# Designing an antibody Fv against a Lysobacter HicB-like antitoxin

The target is a HicB-like antitoxin domain-containing protein from Lysobacter.

Target sequence: MQYFAFVERDANRRYSITLPDFPGCVTEATSLSGITDAAQQAVSVHLARCVTPLGKPLRAEMLPPSFDTREGYWMLVDMAPVIETYPPGVGW

Starting VH and VL, numbered sequentially along each chain: VH: QVQLKESGPGLVAPSQSLSITCTVSGLSLTNNNINWVRQPPGKGLEWLGMISYAGRETYNSTLKSRLSISKDNSKSQIFLKMNSLQTIDDARYYCVRIFGRGNAFDYWGQGTLVTVSA VL: QAVVTQESALTTSPGETVTLTCRSSTGIDLSKVPVNWVQEKPDHLFTGLIGATDSRIPGVPARFSGSLIGDKAALTITGAQTEDEAIYFCALLHELRYVFGGGTKLTVL

Every structure and binding effect described here is computed rather than measured.

1. Do methionine in place of VL Ala52 and serine in place of VL Pro58 make this binder stickier to the target? No, it is predicted to be less sticky. Both changes sit in CDR-L2, but neither version is placed reliably on the target, so contacts cannot explain the loss. The start remains the parent sequence.

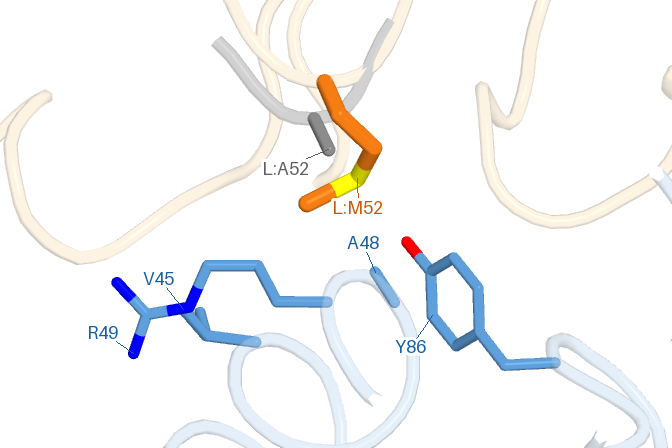
Methionine (orange) in place of VL Ala52 (gray), with target Val45, Ala48, Arg49 and Tyr86 (blue). Throughout, dashed lines are the polar contacts of just the one model drawn; the text goes by what most predictions agree on, which may be fewer bonds.

2. Is a design with aspartate in place of VH Asn32 and lysine in place of VH Arg56 a better binder than the parent sequence? No, it is a poorer one in the prediction. These CDR-H1 and CDR-H2 changes add a negative charge and exchange one basic group for another. The binding position is still uncertain, leaving the cause unknown, and both are dropped.

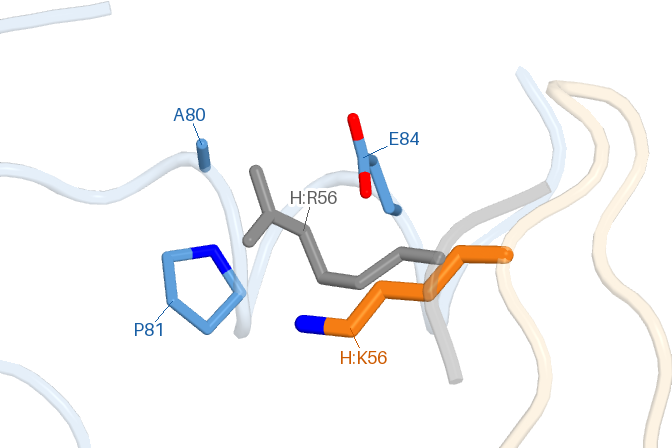
Lysine in place of VH Arg56, with target Ala80, Pro81 and Glu84.

3. What is the effect of tyrosine in place of VH Asn33 and phenylalanine in place of VL Leu96? It is unfavourable: computed binding suffers. With these aromatic rings in CDR-H1 and CDR-L3, there is still no dependable interface to interpret. The parent sequence stands.

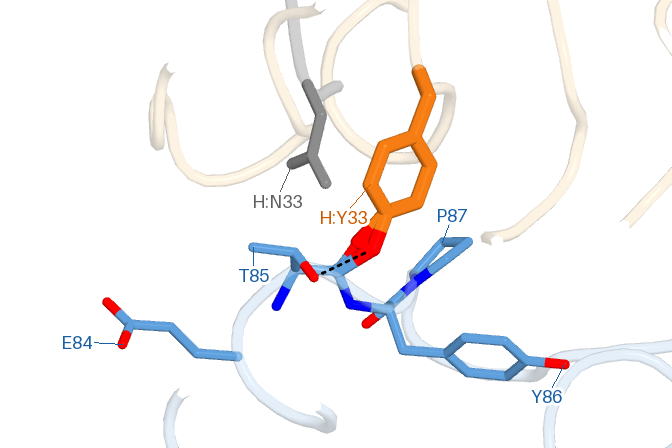
Tyrosine in place of VH Asn33, with target Glu84, Thr85, Tyr86 and Pro87.

4. How would binding shift with leucine in place of VL Pro34? It is predicted to strengthen greatly. The binder now has a well-defined position, with this CDR-L1 leucine resting against Val45 and Ala48 on a target helix. A branched, nonpolar side chain probably suits that small hydrophobic patch, and removing proline may also free the loop's backbone. This design becomes the parent sequence.

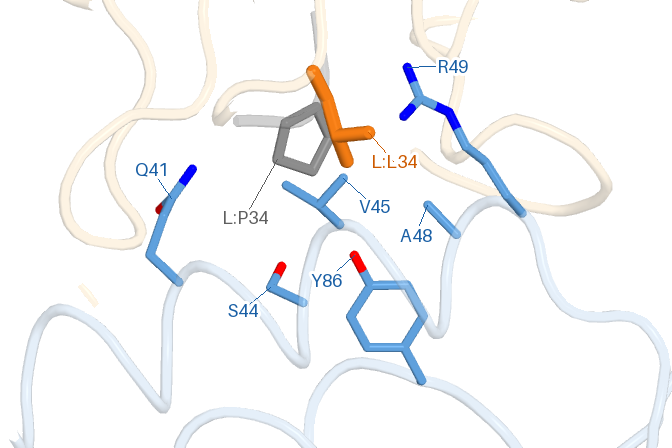
Leucine in place of VL Pro34, with target residues including Val45 and Ala48.

5. Does phenylalanine in place of VH Asp106 make the binder stickier? No, it is modelled as less sticky. Neither residue at this CDR-H3 position keeps hold of the target, so the effect is probably indirect. Hydrogen bonds around target Glu84 rearrange, VH Asn33 gains contact with target Pro87, and VH Tyr53 loses its contacts with target Ile83 and Thr85. The aspartate stays.

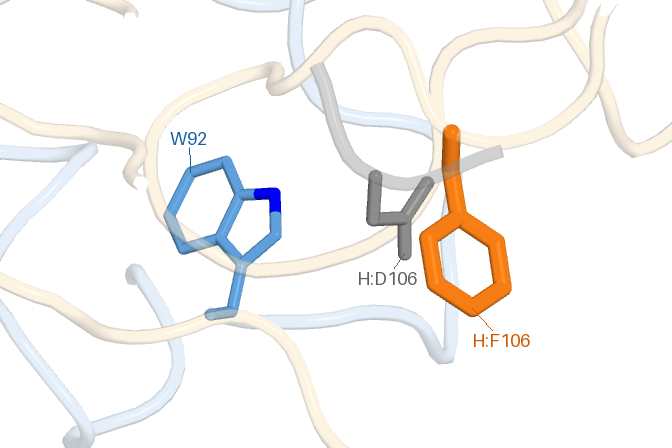
Phenylalanine in place of VH Asp106, with target Trp92.

6. Is the version with phenylalanine in place of VH Tyr53 a better binder? Yes, it is predicted to be. Both CDR-H2 rings lie along the target from Glu84 to Pro88, but phenylalanine gives up a hydrogen bond to the backbone of target Ile83. Ring packing apparently matters more here than the hydroxyl, whose bond may not repay the cost of shedding water. The change is carried forward.

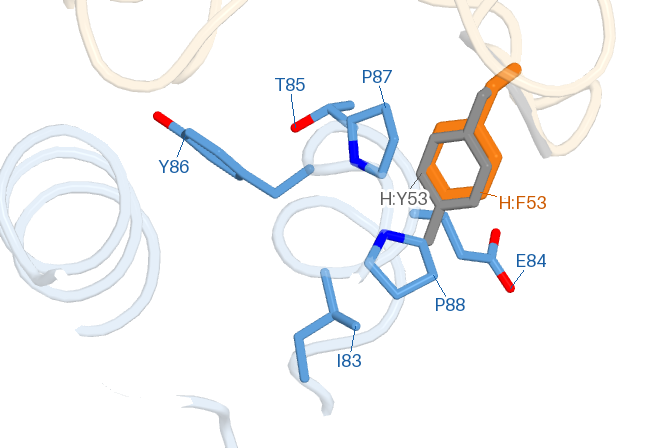
Phenylalanine in place of VH Tyr53, with target Ile83 through Pro88.

7. What effect do leucine in place of VH Asn31 and phenylalanine in place of VL Pro58 have? A very unfavourable one: predicted binding falls sharply. The leucine, like the asparagine, only grazes the target around Pro87. VL Pro58 sits against target Trp92, a contact phenylalanine fails to keep, and VH Arg101 trades packing on target Val51 for Gly91. Losing the proline-tryptophan pairing is a plausible cause, though neither change is tested alone. Both are discarded.

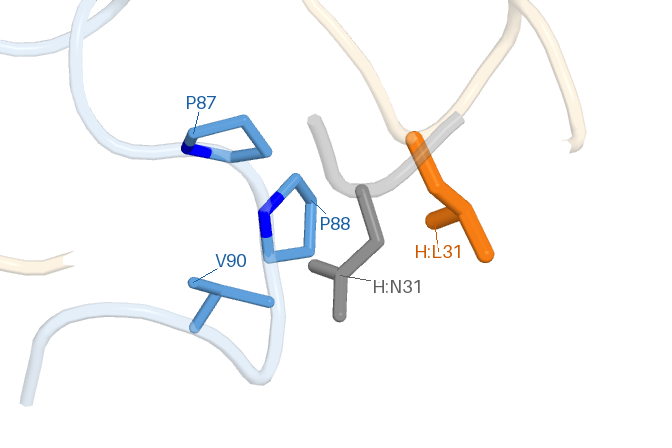
Leucine in place of VH Asn31, with target Pro87, Pro88 and Val90.

8. How would binding respond to phenylalanine in place of VL Leu34? It is expected to weaken greatly. Leucine fits against target Val45 and Ala48, whereas with phenylalanine the binder no longer settles into a reliable position. Since proline also does poorly, the site seems to need leucine's size and shape as well as its nonpolar character. Leucine is retained.

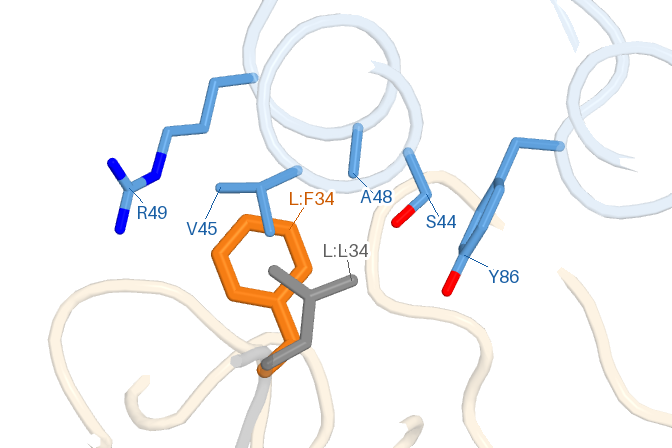
Phenylalanine in place of VL Leu34, with target residues including Val45, Ala48 and Tyr86.

9. Do asparagine in place of VH Arg101 and asparagine in place of VL Lys32 make the binder stickier? No, it is predicted to be far less sticky. The VH position exchanges hydrogen bonds to the backbone of target Cys50 and Val51 for one to Val90. The VL position keeps its backbone bond to target Gln41 but loses its salt bridge with Glu28. VL Glu95 also approaches the like-charged target Asp37. Either lost positive charge could matter, and the parent sequence keeps both.

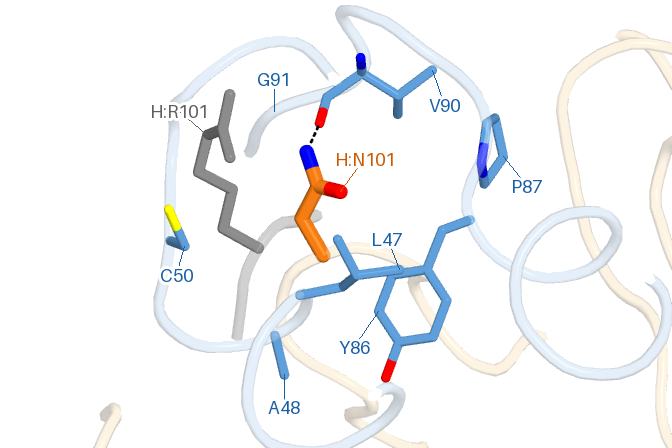
Asparagine in place of VH Arg101, with target residues including Leu47, Cys50 and Val90.

10. Is a design with proline in place of VH Gly102 and arginine in place of VL Lys32 better than the parent sequence? Yes, it is the better binder as computed. Proline presses against target Trp92, which glycine only brushes, and may stiffen CDR-H3. Arginine preserves the salt bridge to target Glu28 and the backbone bond to Gln41 while adding packing against Glu28. VH Arg101 also gains contact with target Ala48. The credit cannot be divided, and both changes join the parent sequence.

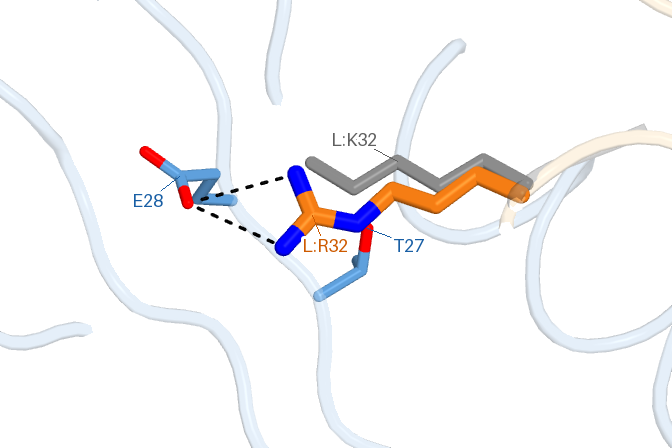
Arginine in place of VL Lys32, with target Thr27 and Glu28.

11. How would you characterise asparagine in place of VH Ser52 together with leucine in place of VH Phe99? As unfavourable: modelled binding suffers. Asparagine touches target Glu84 but loses serine's hydrogen bond to that residue's backbone and its contact with target Thr85. Leucine lacks the ring's contacts with target Gly91 and Trp92, and VH Pro102 and VL Ile57 also let go of that tryptophan. Either site could account for the decline, and neither change is kept.

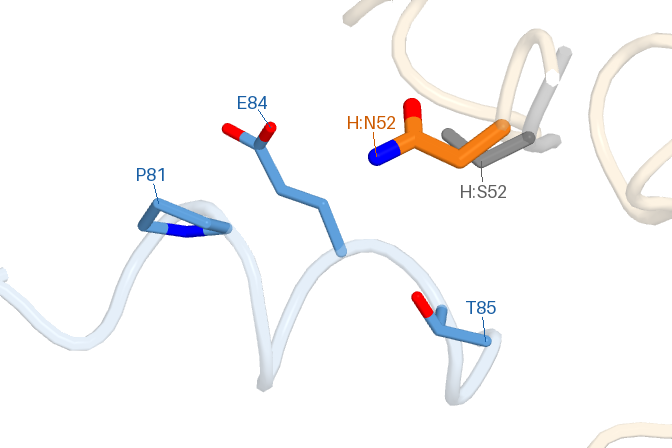
Asparagine in place of VH Ser52, with target Pro81, Glu84 and Thr85.

12. How would binding shift with phenylalanine in place of VH Arg56 and glycine in place of VL Val33? It is predicted to weaken severely. Phenylalanine keeps contact with target Pro81 but cannot replace arginine's salt bridge to Glu84. Glycine, like valine, hardly reaches the target, yet it may loosen CDR-L1, since neighbouring VL Arg32 loses its salt bridge with target Glu28. The broken charge pairs offer a likely explanation. The parent sequence is unchanged.

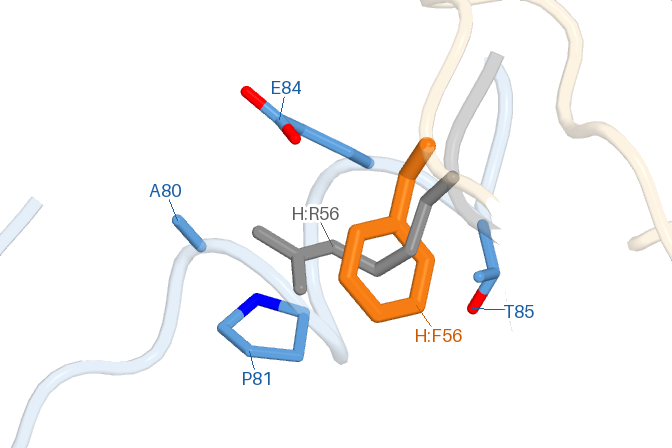
Phenylalanine in place of VH Arg56, with target Ala80, Pro81, Glu84 and Thr85.

13. Do isoleucine in place of VH Ser52 and proline in place of VL Arg32 make the binder stickier? No, it is computed to be much less sticky, and its position on the target becomes uncertain. Isoleucine has no hydroxyl to offer the backbone of target Glu84. Proline has no charge to pair with target Glu28 and may disturb the backbone bond to Gln41. Either could be responsible, and both are dropped.

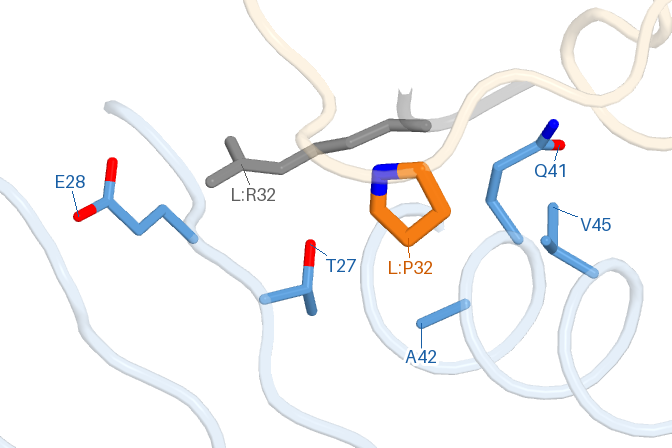
Proline in place of VL Arg32, with target residues including Glu28, Gln41 and Val45.

14. Is the version with phenylalanine in place of VH Gly100 a better binder than the parent sequence? No, they are predicted to be on par. Where glycine makes only glancing contact, the ring lies against target Tyr86, Pro87, Val90 and Gly91. However, VH Asn103 loses its hydrogen bond to target Tyr86, which may offset the added packing. Glycine stays.

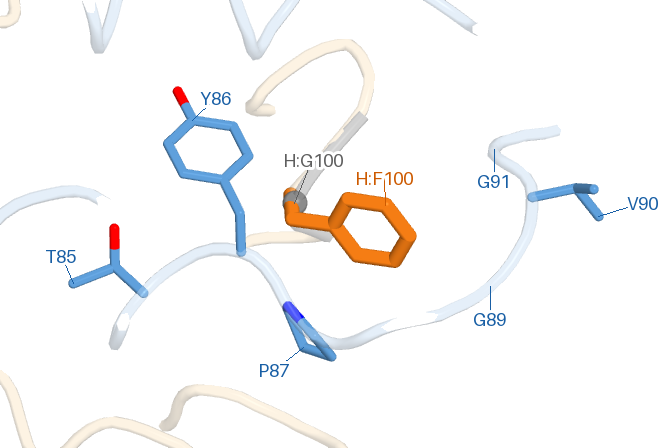
Phenylalanine in place of VH Gly100, with target residues including Tyr86, Pro87, Val90 and Gly91.

15. What is the effect of phenylalanine in place of VL Leu93? It is unfavourable: predicted binding declines. This CDR-L3 position keeps its backbone hydrogen bond to target Gln41 and gains contact with Ser44, but VL Leu96 loses its own backbone bond to that glutamine. The bulkier ring may nudge the loop out of alignment. The change is discarded.

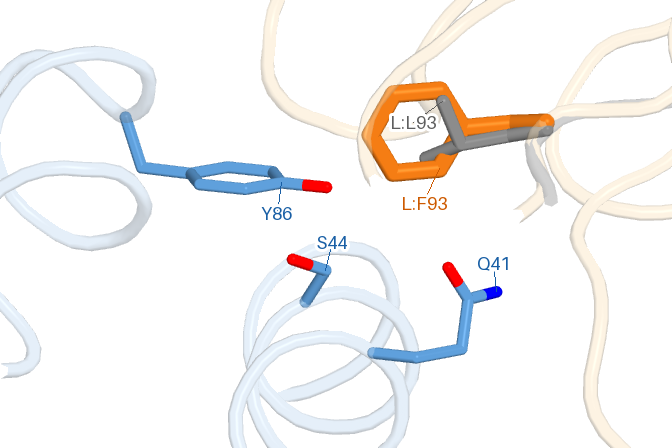
Phenylalanine in place of VL Leu93, with target Gln41, Ser44 and Tyr86.

16. How would binding shift with valine in place of VH Phe99? It is expected to stay about the same. Valine loses contact with target Gly91 but still meets Trp92, unlike the leucine in design 11. This suggests that an aromatic ring is dispensable here provided the tryptophan stays engaged. The parent sequence keeps phenylalanine.

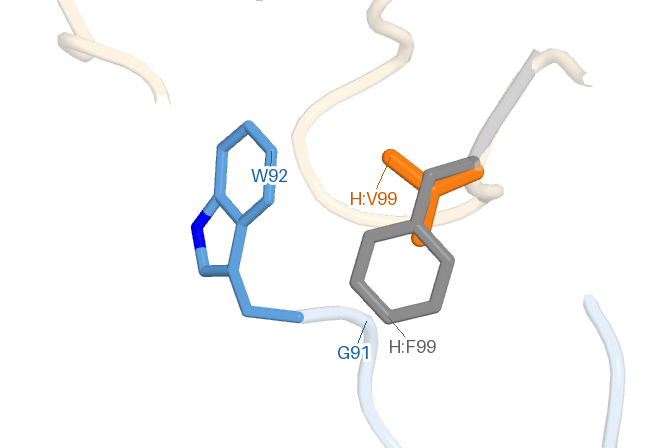
Valine in place of VH Phe99, with target Gly91 and Trp92.

The best overall is design 10, which has a confidently modelled interface and is predicted to bind far better than the start. It carries leucine in place of VL Pro34, arginine in place of VL Lys32, phenylalanine in place of VH Tyr53 and proline in place of VH Gly102.

Final sequence: VH: QVQLKESGPGLVAPSQSLSITCTVSGLSLTNNNINWVRQPPGKGLEWLGMISFAGRETYNSTLKSRLSISKDNSKSQIFLKMNSLQTIDDARYYCVRIFGRPNAFDYWGQGTLVTVSA VL: QAVVTQESALTTSPGETVTLTCRSSTGIDLSRVLVNWVQEKPDHLFTGLIGATDSRIPGVPARFSGSLIGDKAALTITGAQTEDEAIYFCALLHELRYVFGGGTKLTVL

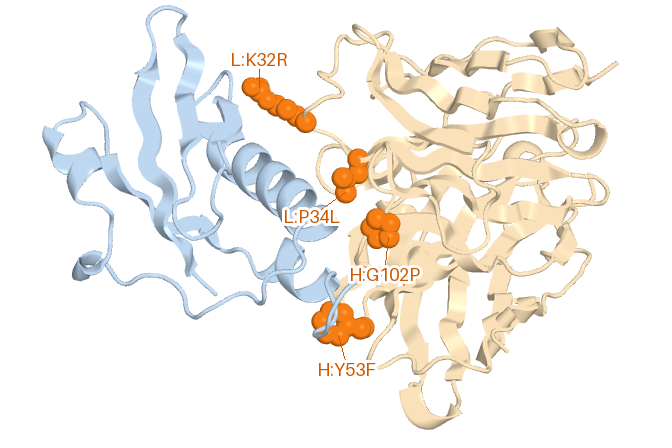
The final complex, with the target in pale blue, the binder in pale orange and the changed side chains as orange spheres.

The predictions favour well-fitted nonpolar side chains at three target patches. The clearest case is leucine at VL 34, against target Val45 and Ala48. Phenylalanine at VH 53 covers the target from Glu84 to Pro88. Target Trp92 is surrounded by VH Pro102, VH Ala104, VL Ile57, VL Pro58 and VH 99, where phenylalanine or valine serves.

Around these patches, the predictions favour arginines at VL 32 and VH 56, pairing with target Glu28 and Glu84 respectively. They also favour keeping the small VH Ser52 and the long VH Arg101, which hydrogen-bond to the target's backbone, and a CDR-L3 shape that presents its own backbone to target Gln41. Much of this polar evidence comes from paired changes, so it is less certain.

The changes to avoid, as modelled, are those that remove these positive charges, uncover target Trp92 or disturb the bonds to target Gln41. Aromatic bulk alone is no route to improvement: phenylalanine weakens predicted binding at VL 34, VL 93 and VH 106, and brings no gain at VH 100.